Designing a nanobody against an archaeal TusA family protein

The target was an archaeal protein of the TusA sulfurtransferase family, and the sequence used may represent one domain of it.

Target sequence: MSEVEIPKVGRITVDTVVDCSGMVCPRPQLEVKKAAIHLKPGEVAEVILTNPASVETVPKILQKTGCTLLGYIKEQGTFKLYFRKESITIR

The site comprised a strand, its neighbouring loops and a helix, together with the target's N-terminus. The binder was a 122-residue nanobody.

Starting sequence: QVQLQESGGGLVQAGGSLRLSCTTSGFDSSGYTISWFRQAPGEEREFVGAINSFNDRTYYADSVKGRFTISRDNAKNTFYLQMNSLKTEDTAVYYCAAGDFAGFKERFYKYWGQGTQVTVSS

Computed backbone of the complex, before any changes:
């Protein structure tokens, strides 16, 4: 498993990487949805994005799939977003 | 039908090098992540590394970083695992696998090869 340190959030373990570098809409959204389907509750994905429009839309897509944004790292031209799959809420 | 076949395993002395091959057929590998896993006797399959065929970006387990390198040969639809500075703890059956993205657990991968034995002697 891969560990990553996110400033002000701490160390987290990453279970999968969804690499969307160089992709433009709608490709990153499709890739992220595929990953979210494969995640089990508690698992974490690292999403790599280089398209500014995707940085705004991908978190919204992941929230609709039951994932929580844990944090992000901004590097030159690259954003790494970290999402965790949540348990389905039962009423 | 999707098939993956590993080759190149064998016996090697500690500190030595070995190159494994994974030949793919029955699908366009450019849309997949190809990974290597290994399994020592009595243990679960452990992630070794992966290559994203979309952009050739690679990922490695901490235990093999700097010693192992994954590459591909576009002309032969073949992926390689170059293993350098081998240690006895690298002894395992090595598998290649194909999936949609780089997952660090075996369940993220849909297609698997049959494995090739690597034995590192002291």

All structures and binding effects here were computed, not measured, and may be mistaken. Residues are numbered sequentially along each chain, without an antibody numbering scheme.

At the start, the binder's CDR2 loop lay against target Asp19, Ser21 and Met23. Its CDR3 loop paired backbone to backbone with target Asp15 and Val17, and reached across to the helix and Glu43. Each trial changed the best design so far, called the parent, which was replaced only when a variant ranked higher.

1. N52R, R57K and Y59S, all in CDR2, produced a large predicted loss. Lys57 preserved the salt bridge to target Asp19, and Arg52 rested against that residue, but position 57 no longer hydrogen-bonded to target Ser21. Serine also lacked the tyrosine's packing on target Val17 and hydrogen bond to Asp19. Extra positive charge apparently could not replace those close contacts.

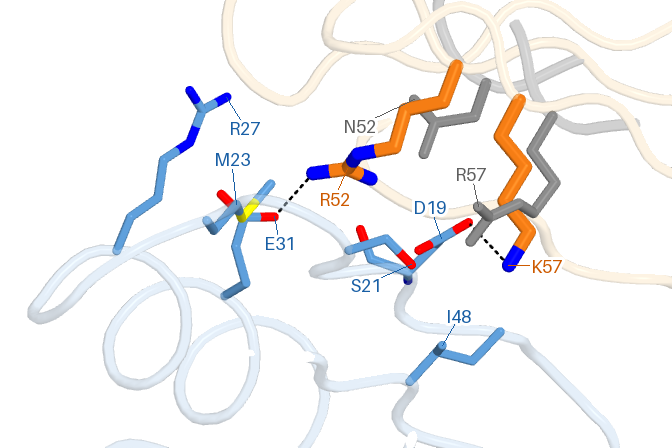
R57K and N52R near target Asp19 and Ser21, with old side chains in gray, new ones in orange and target residues in blue. Each close-up shows one of several predicted models, with close polar atoms joined by dashes; a bond that most other predictions lack is treated as absent in the text.

2. With F101T, A102K and K105H in CDR3, predicted binding was much weaker. In the parent, Phe101 lay on target Lys34 and Ala35, Ala102 bonded to the strand through its backbone, and Lys105 paired with target Asp15 and Glu43. The variant could not be placed reliably, so lost packing and charge pairing were only plausible explanations.

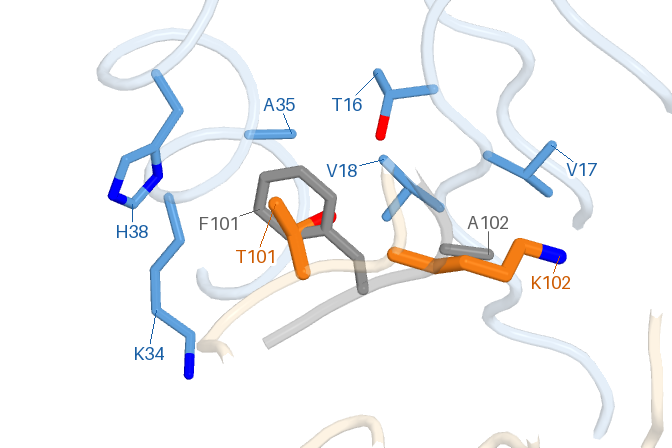
F101T and A102K beside target Thr16, Val17, Lys34 and Ala35.

3. F54L in CDR2 and G103A in CDR3 ranked lower. Leucine only grazed target Met23, where the phenylalanine ring had packed. Ala103 settled against target Thr16, but binder Ala102 lost its hydrogen bond there and binder Phe108 left target Asp15. The added methyl group may have nudged the loop, and a new salt bridge from binder Asp100 to target Lys34 did not compensate.

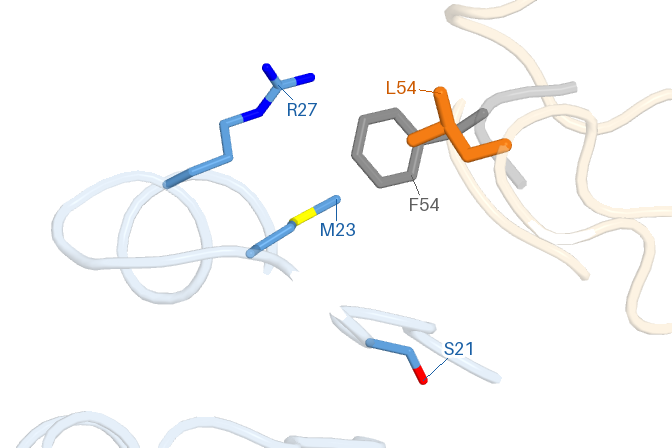
F54L beside target Ser21, Met23 and Arg27.

4. The predicted effect of F54Y and F101G was strongly negative. The original rings had touched target Met23 and the helix, respectively, and no dependable binding position emerged for the variant. Glycine removes the side chain and adds flexibility, which could have loosened CDR3, although its effect was not separated from the tyrosine's.

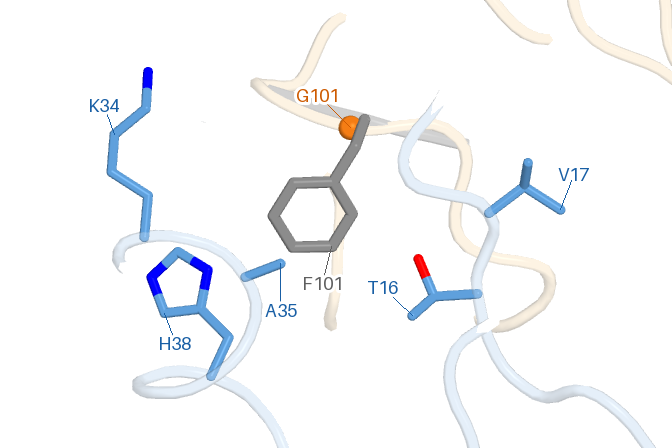
F101G near target Thr16, Lys34 and Ala35.

5. K105H and F108Y in CDR3 made the modelled interaction much weaker. Histidine, shorter than lysine and usually neutral, gave up the salt bridges to target Asp15 and Glu43. Tyr108 hydrogen-bonded to Glu43 but lost the packing on target Asp15 and Leu39, while binder Arg107 released the backbone of target His38. This acidic patch probably needed a full positive charge.

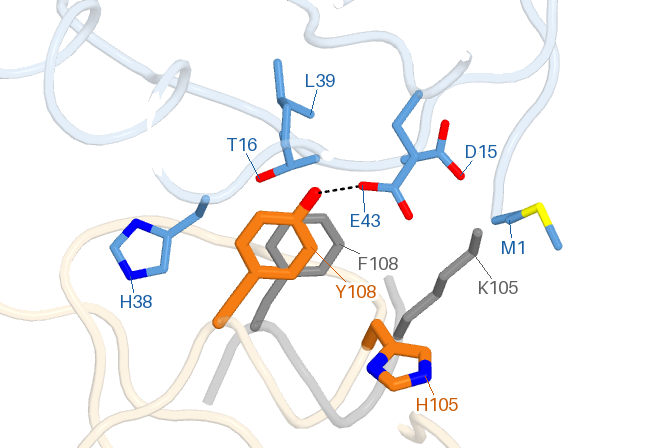
F108Y and K105H among target Asp15, His38, Leu39 and Glu43.

6. D100E, R107Y and F108E in CDR3 ranked far lower, and the model left the binder's placement uncertain. Asp100 had scarcely touched the target, whereas Arg107 had paired with target Glu43 and Phe108 had covered target Asp15, Thr16, His38 and Leu39. Removing a positive charge and adding a negative one probably clashed with the acids there.

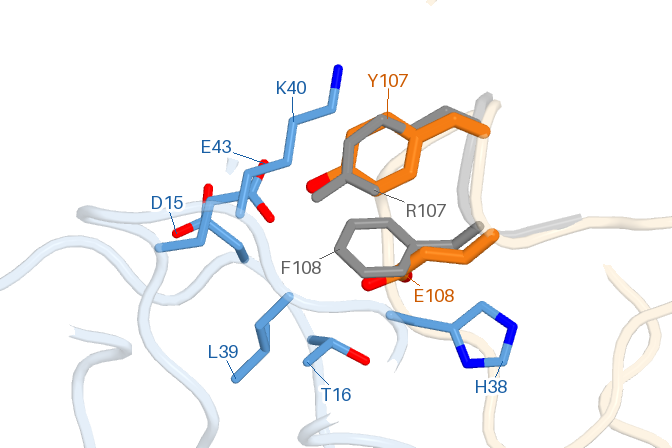
F108E and R107Y, overlaid on the parent's pose, near target Asp15, Leu39 and Glu43.

7. A large predicted loss followed D100E, F101D and K105H. The new contacts could not be read with confidence. Judging from the parent, a short charged group was a poor substitute for the ring against target Lys34 and Ala35, and the lysine serving target Asp15 and Glu43 was again missing.

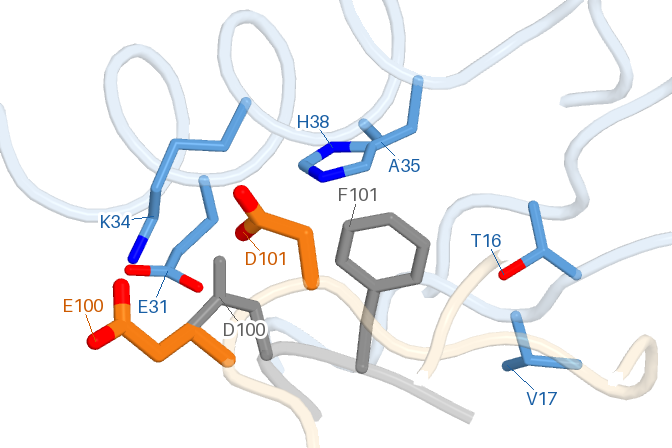
F101D and D100E, overlaid on the parent's pose, near target Glu31, Lys34 and Ala35.

8. Y59D in CDR2 and F104L in CDR3 weakened predicted binding greatly, leaving no trustworthy arrangement of the complex. Aspartate would have put a negative charge near target Asp19, the tyrosine's former hydrogen-bond partner. Leucine may also have covered less of the broad surface under Phe104, which spanned target Met1, Ser2 and Val14 through Val17.

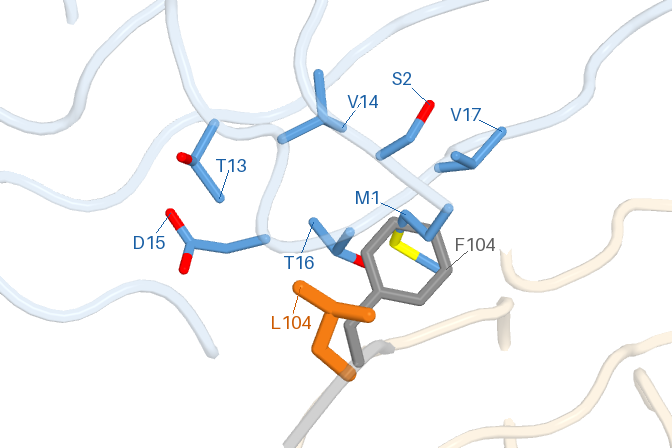
F104L against target Met1, Ser2, Val14 and Asp15.

9. For N52H in CDR2 and R107D in CDR3, the predicted effect was strongly negative. Asn52 had only brushed target Asp19, but Arg107 had engaged target Glu43 and the His38 backbone. Reversing its charge might have suited nearby target Lys40 while repelling Glu43. The variant's position was too uncertain to confirm either effect.

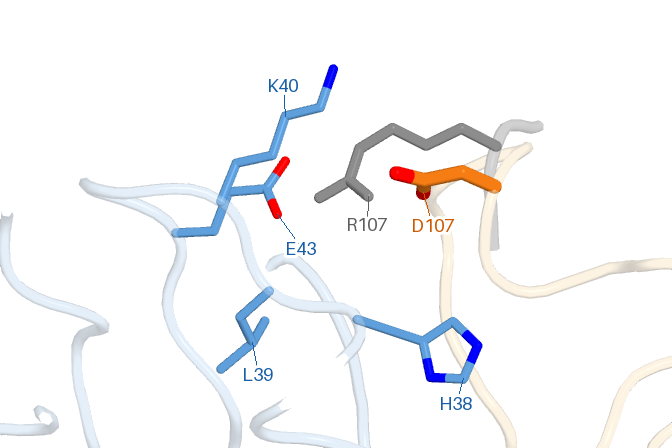
R107D, overlaid on the parent's pose, near target His38, Lys40 and Glu43.

10. F101D, F104Y and F108Y together ranked far lower. These CDR3 phenylalanines had packed across the target's helix, strand and N-terminus, and the variant found no convincing placement. Trading a ring for a charge at 101 was the most drastic change chemically, but the trial could not apportion the loss.

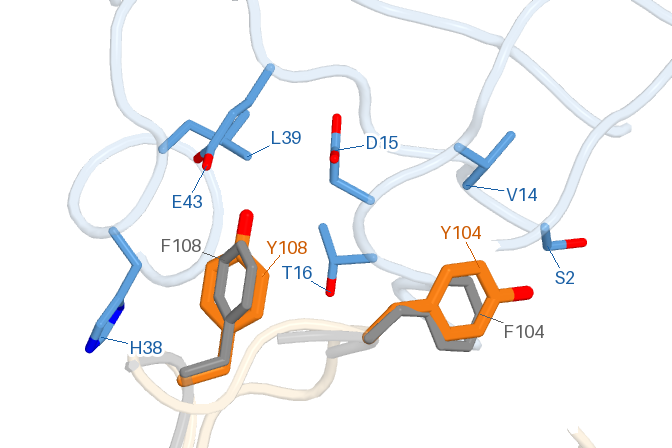
F104Y and F108Y, overlaid on the parent's pose, near target Val14, Asp15 and His38.

11. S53W in CDR2 and F104Y in CDR3 gave a predicted gain. Ser53 had made no lasting contact, whereas tryptophan reached target Met23 and Arg27, and neighbouring binder Phe54 added packing on target Gly22. Tyr104 kept the phenylalanine's contacts. The enlarged CDR2 surface was therefore the likelier explanation, though neither change was tested alone. Both were carried forward.

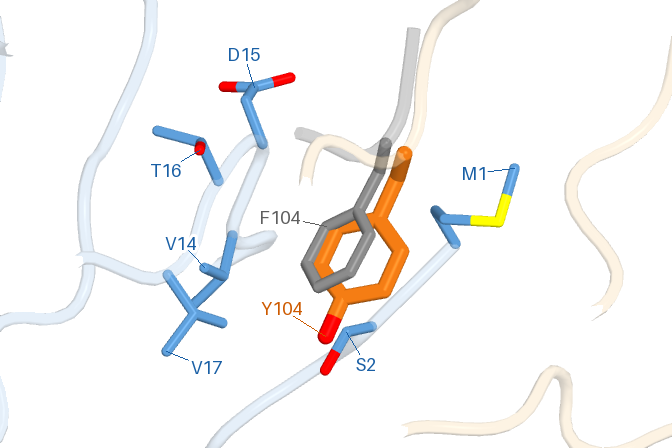
F104Y against target Met1, Ser2, Val14 and Val17.

12. With N55V and R57N in CDR2, the modelled interaction became much weaker. Val55 touched target Ser21, but its side chain could not reproduce the asparagine's hydrogen bond to target Asp19. Asn57 hydrogen-bonded to Asp19 and Ser21, without arginine's salt bridge. Together, the changes may have left that acid short of polar partners.

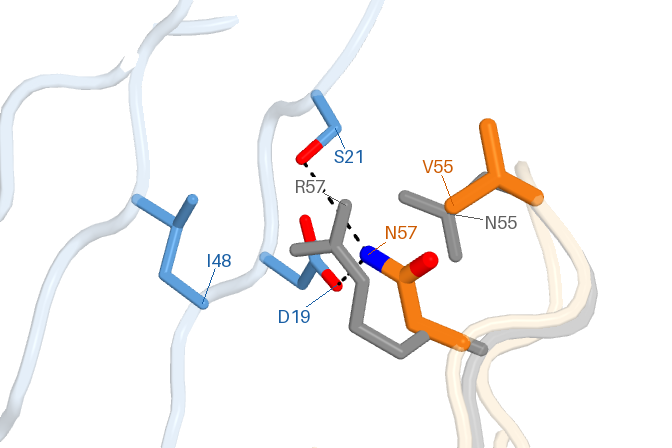
R57N and N55V beside target Asp19 and Ser21.

13. W53R and F101G brought a large predicted loss. Arg53 exchanged tryptophan's packing for a salt bridge with target Glu31, but sat close to the like charges of target Arg27 and Lys34. Gly101 abandoned the ring's contacts with target Val18, Lys34 and Ala35, and binder Ala102 lost its bond to target Thr16. Repulsion and lost packing probably outweighed the new pairing.

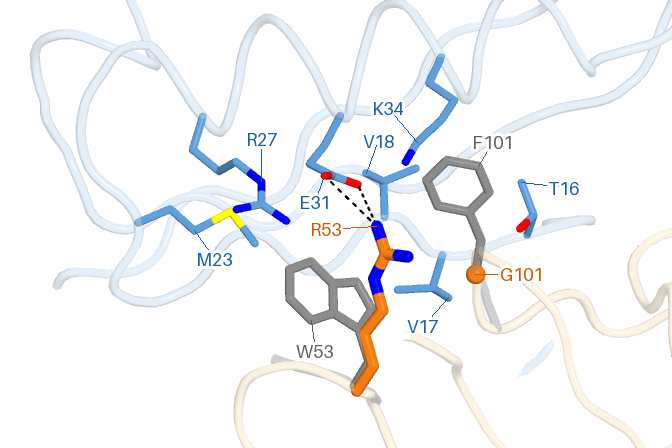
W53R and F101G near target Met23, Arg27, Glu31 and Lys34.

14. Predicted binding was stronger with Y59R and F101Q. Arg59 stayed against target Val17 and traded the hydrogen bond to target Asp19 for a salt bridge with target Glu46. Gln101 still reached target Ala35 and hydrogen-bonded to target Thr16, while binder Asn52 bonded to the Asp19 backbone. These additions apparently outweighed losses elsewhere, including binder Trp53's contact with target Arg27 and binder Arg57's bond to target Ser21. This variant became the parent.

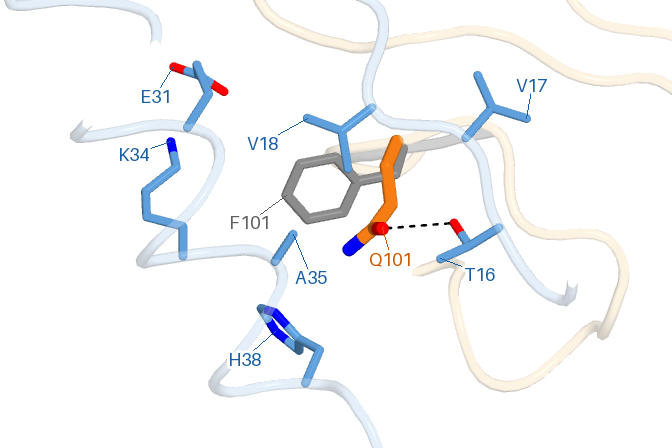
F101Q among target Thr16, Val18, Lys34 and Ala35.

15. N52H, F54Y and G103S had a negative predicted effect. His52 kept the bond to the target Asp19 backbone, Tyr54 held target Met23 while exchanging Gly22 for Arg27, and Ser103 bonded to the target Asp15 backbone. However, binder Gln101 lost its hold on target Thr16, and binder Phe108 left Asp15. As in trial 3, a side chain at 103 may have displaced its neighbours.

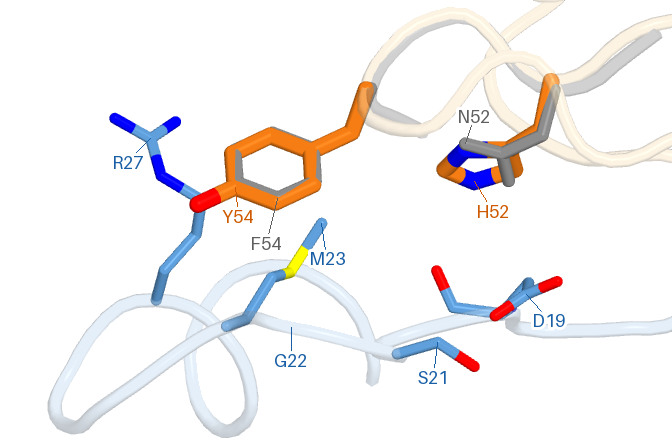
F54Y and N52H near target Asp19, Gly22, Met23 and Arg27.

16. F54R, A102Y and Y104F ranked lower. Arg54 formed a salt bridge with target Asp19, Tyr102 added packing on target Val17, and Phe104 matched the tyrosine's contacts. Yet binder Trp53 left target Met23, and binder Asn52 and Asn55 lost their bonds to the target backbone. Disturbing CDR2 may have cost more than the additions provided.

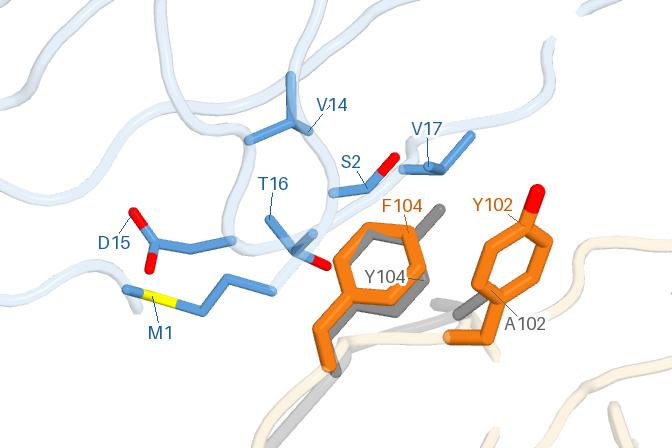
Y104F and A102Y beside target Met1, Asp15, Thr16 and Val17.

17. Q101N and Y104Q made the modelled interaction weaker. Asparagine, a carbon shorter than glutamine, touched target Val18 in place of Thr16 and Ala35. Gln104 retained the backbone bond to target Asp15 but no longer covered target Ser2, Val14 or Val17. Reach at 101 and a broad ring at 104 both plausibly mattered.

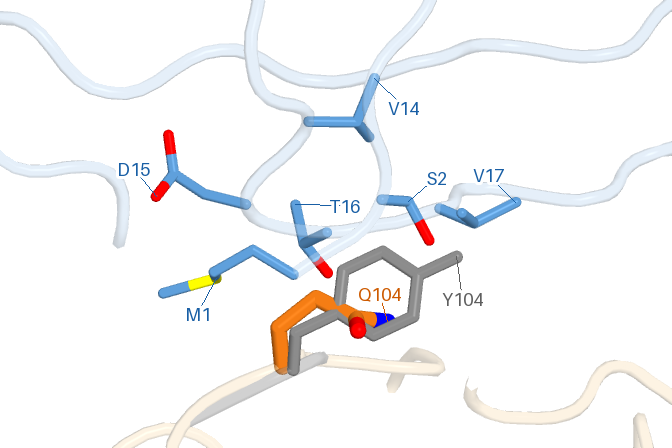
Y104Q against target Met1, Ser2, Val14 and Asp15.

18. R57N, R59Y and A102V yielded a predicted gain and were kept. Asn57 replaced the salt bridge to target Asp19 with a hydrogen bond, while the restored Tyr59 gave up target Glu46 to pack on and bond with Asp19. Val102 added packing on target Val17 and regained the backbone bond to target Thr16. Unlike in trial 12, Asn57 had binder Asn55 beside it, which may have helped neutral groups satisfy Asp19.

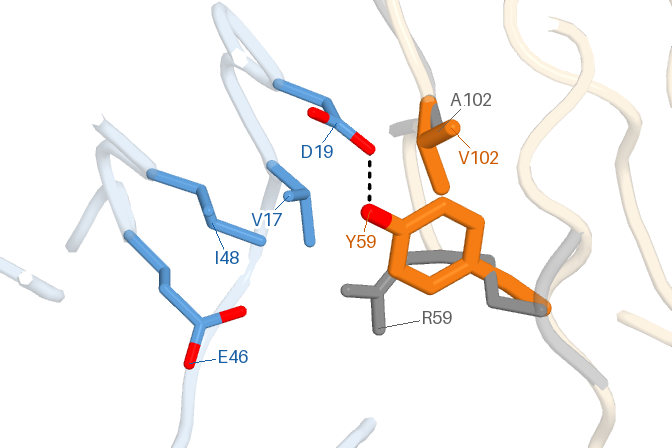
R59Y and A102V near target Val17, Asp19 and Glu46.

The design from trial 18 was the best overall, ranking far higher than the start, with a confidently predicted interface. It carried S53W, R57N, F101Q, A102V and F104Y, while position 59 had returned to tyrosine.

Final sequence: QVQLQESGGGLVQAGGSLRLSCTTSGFDSSGYTISWFRQAPGEEREFVGAINWFNDNTYYADSVKGRFTISRDNAKNTFYLQMNSLKTEDTAVYYCAAGDQVGYKERFYKYWGQGTQVTVSS

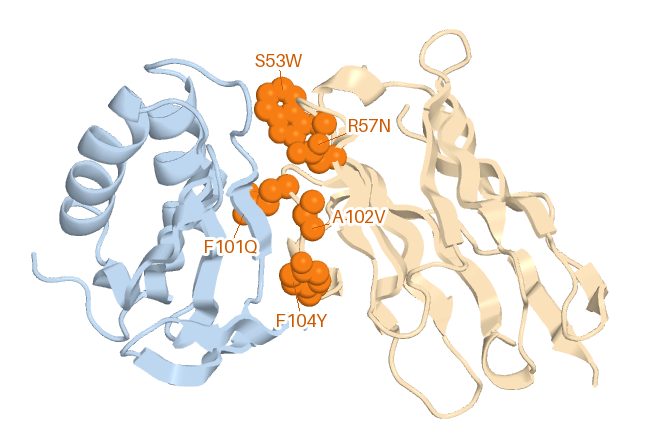
The final complex, with the target in pale blue, the binder in pale orange and side chains that differ from the start as orange spheres.

Because changes always came in groups, preferences at single positions remained inferences. In the binder's CDR2, the predictions favored aromatic Trp53 and Phe54 over target Met23, and hydrogen-bonding side chains at 52, 55, 57 and 59 around target Asp19. A salt bridge to that acid was dispensable, and position 59 did best when long enough to reach target Val17.

In CDR3, they favored backbone pairing through 102 and 104, with a compact hydrophobic residue at 102, glycine at 103 and an aromatic ring at 104. Glutamine at 101 spanned target Thr16 and Ala35, positive Lys105 and Arg107 served the acidic patch of target Asp15 and Glu43, and Phe108 packed alongside. The predictions argued against short side chains at 101, arginine at 53 or 54, acids facing the target's acids, loss of charge at 105 or 107, and new contacts made at the expense of neighbouring ones.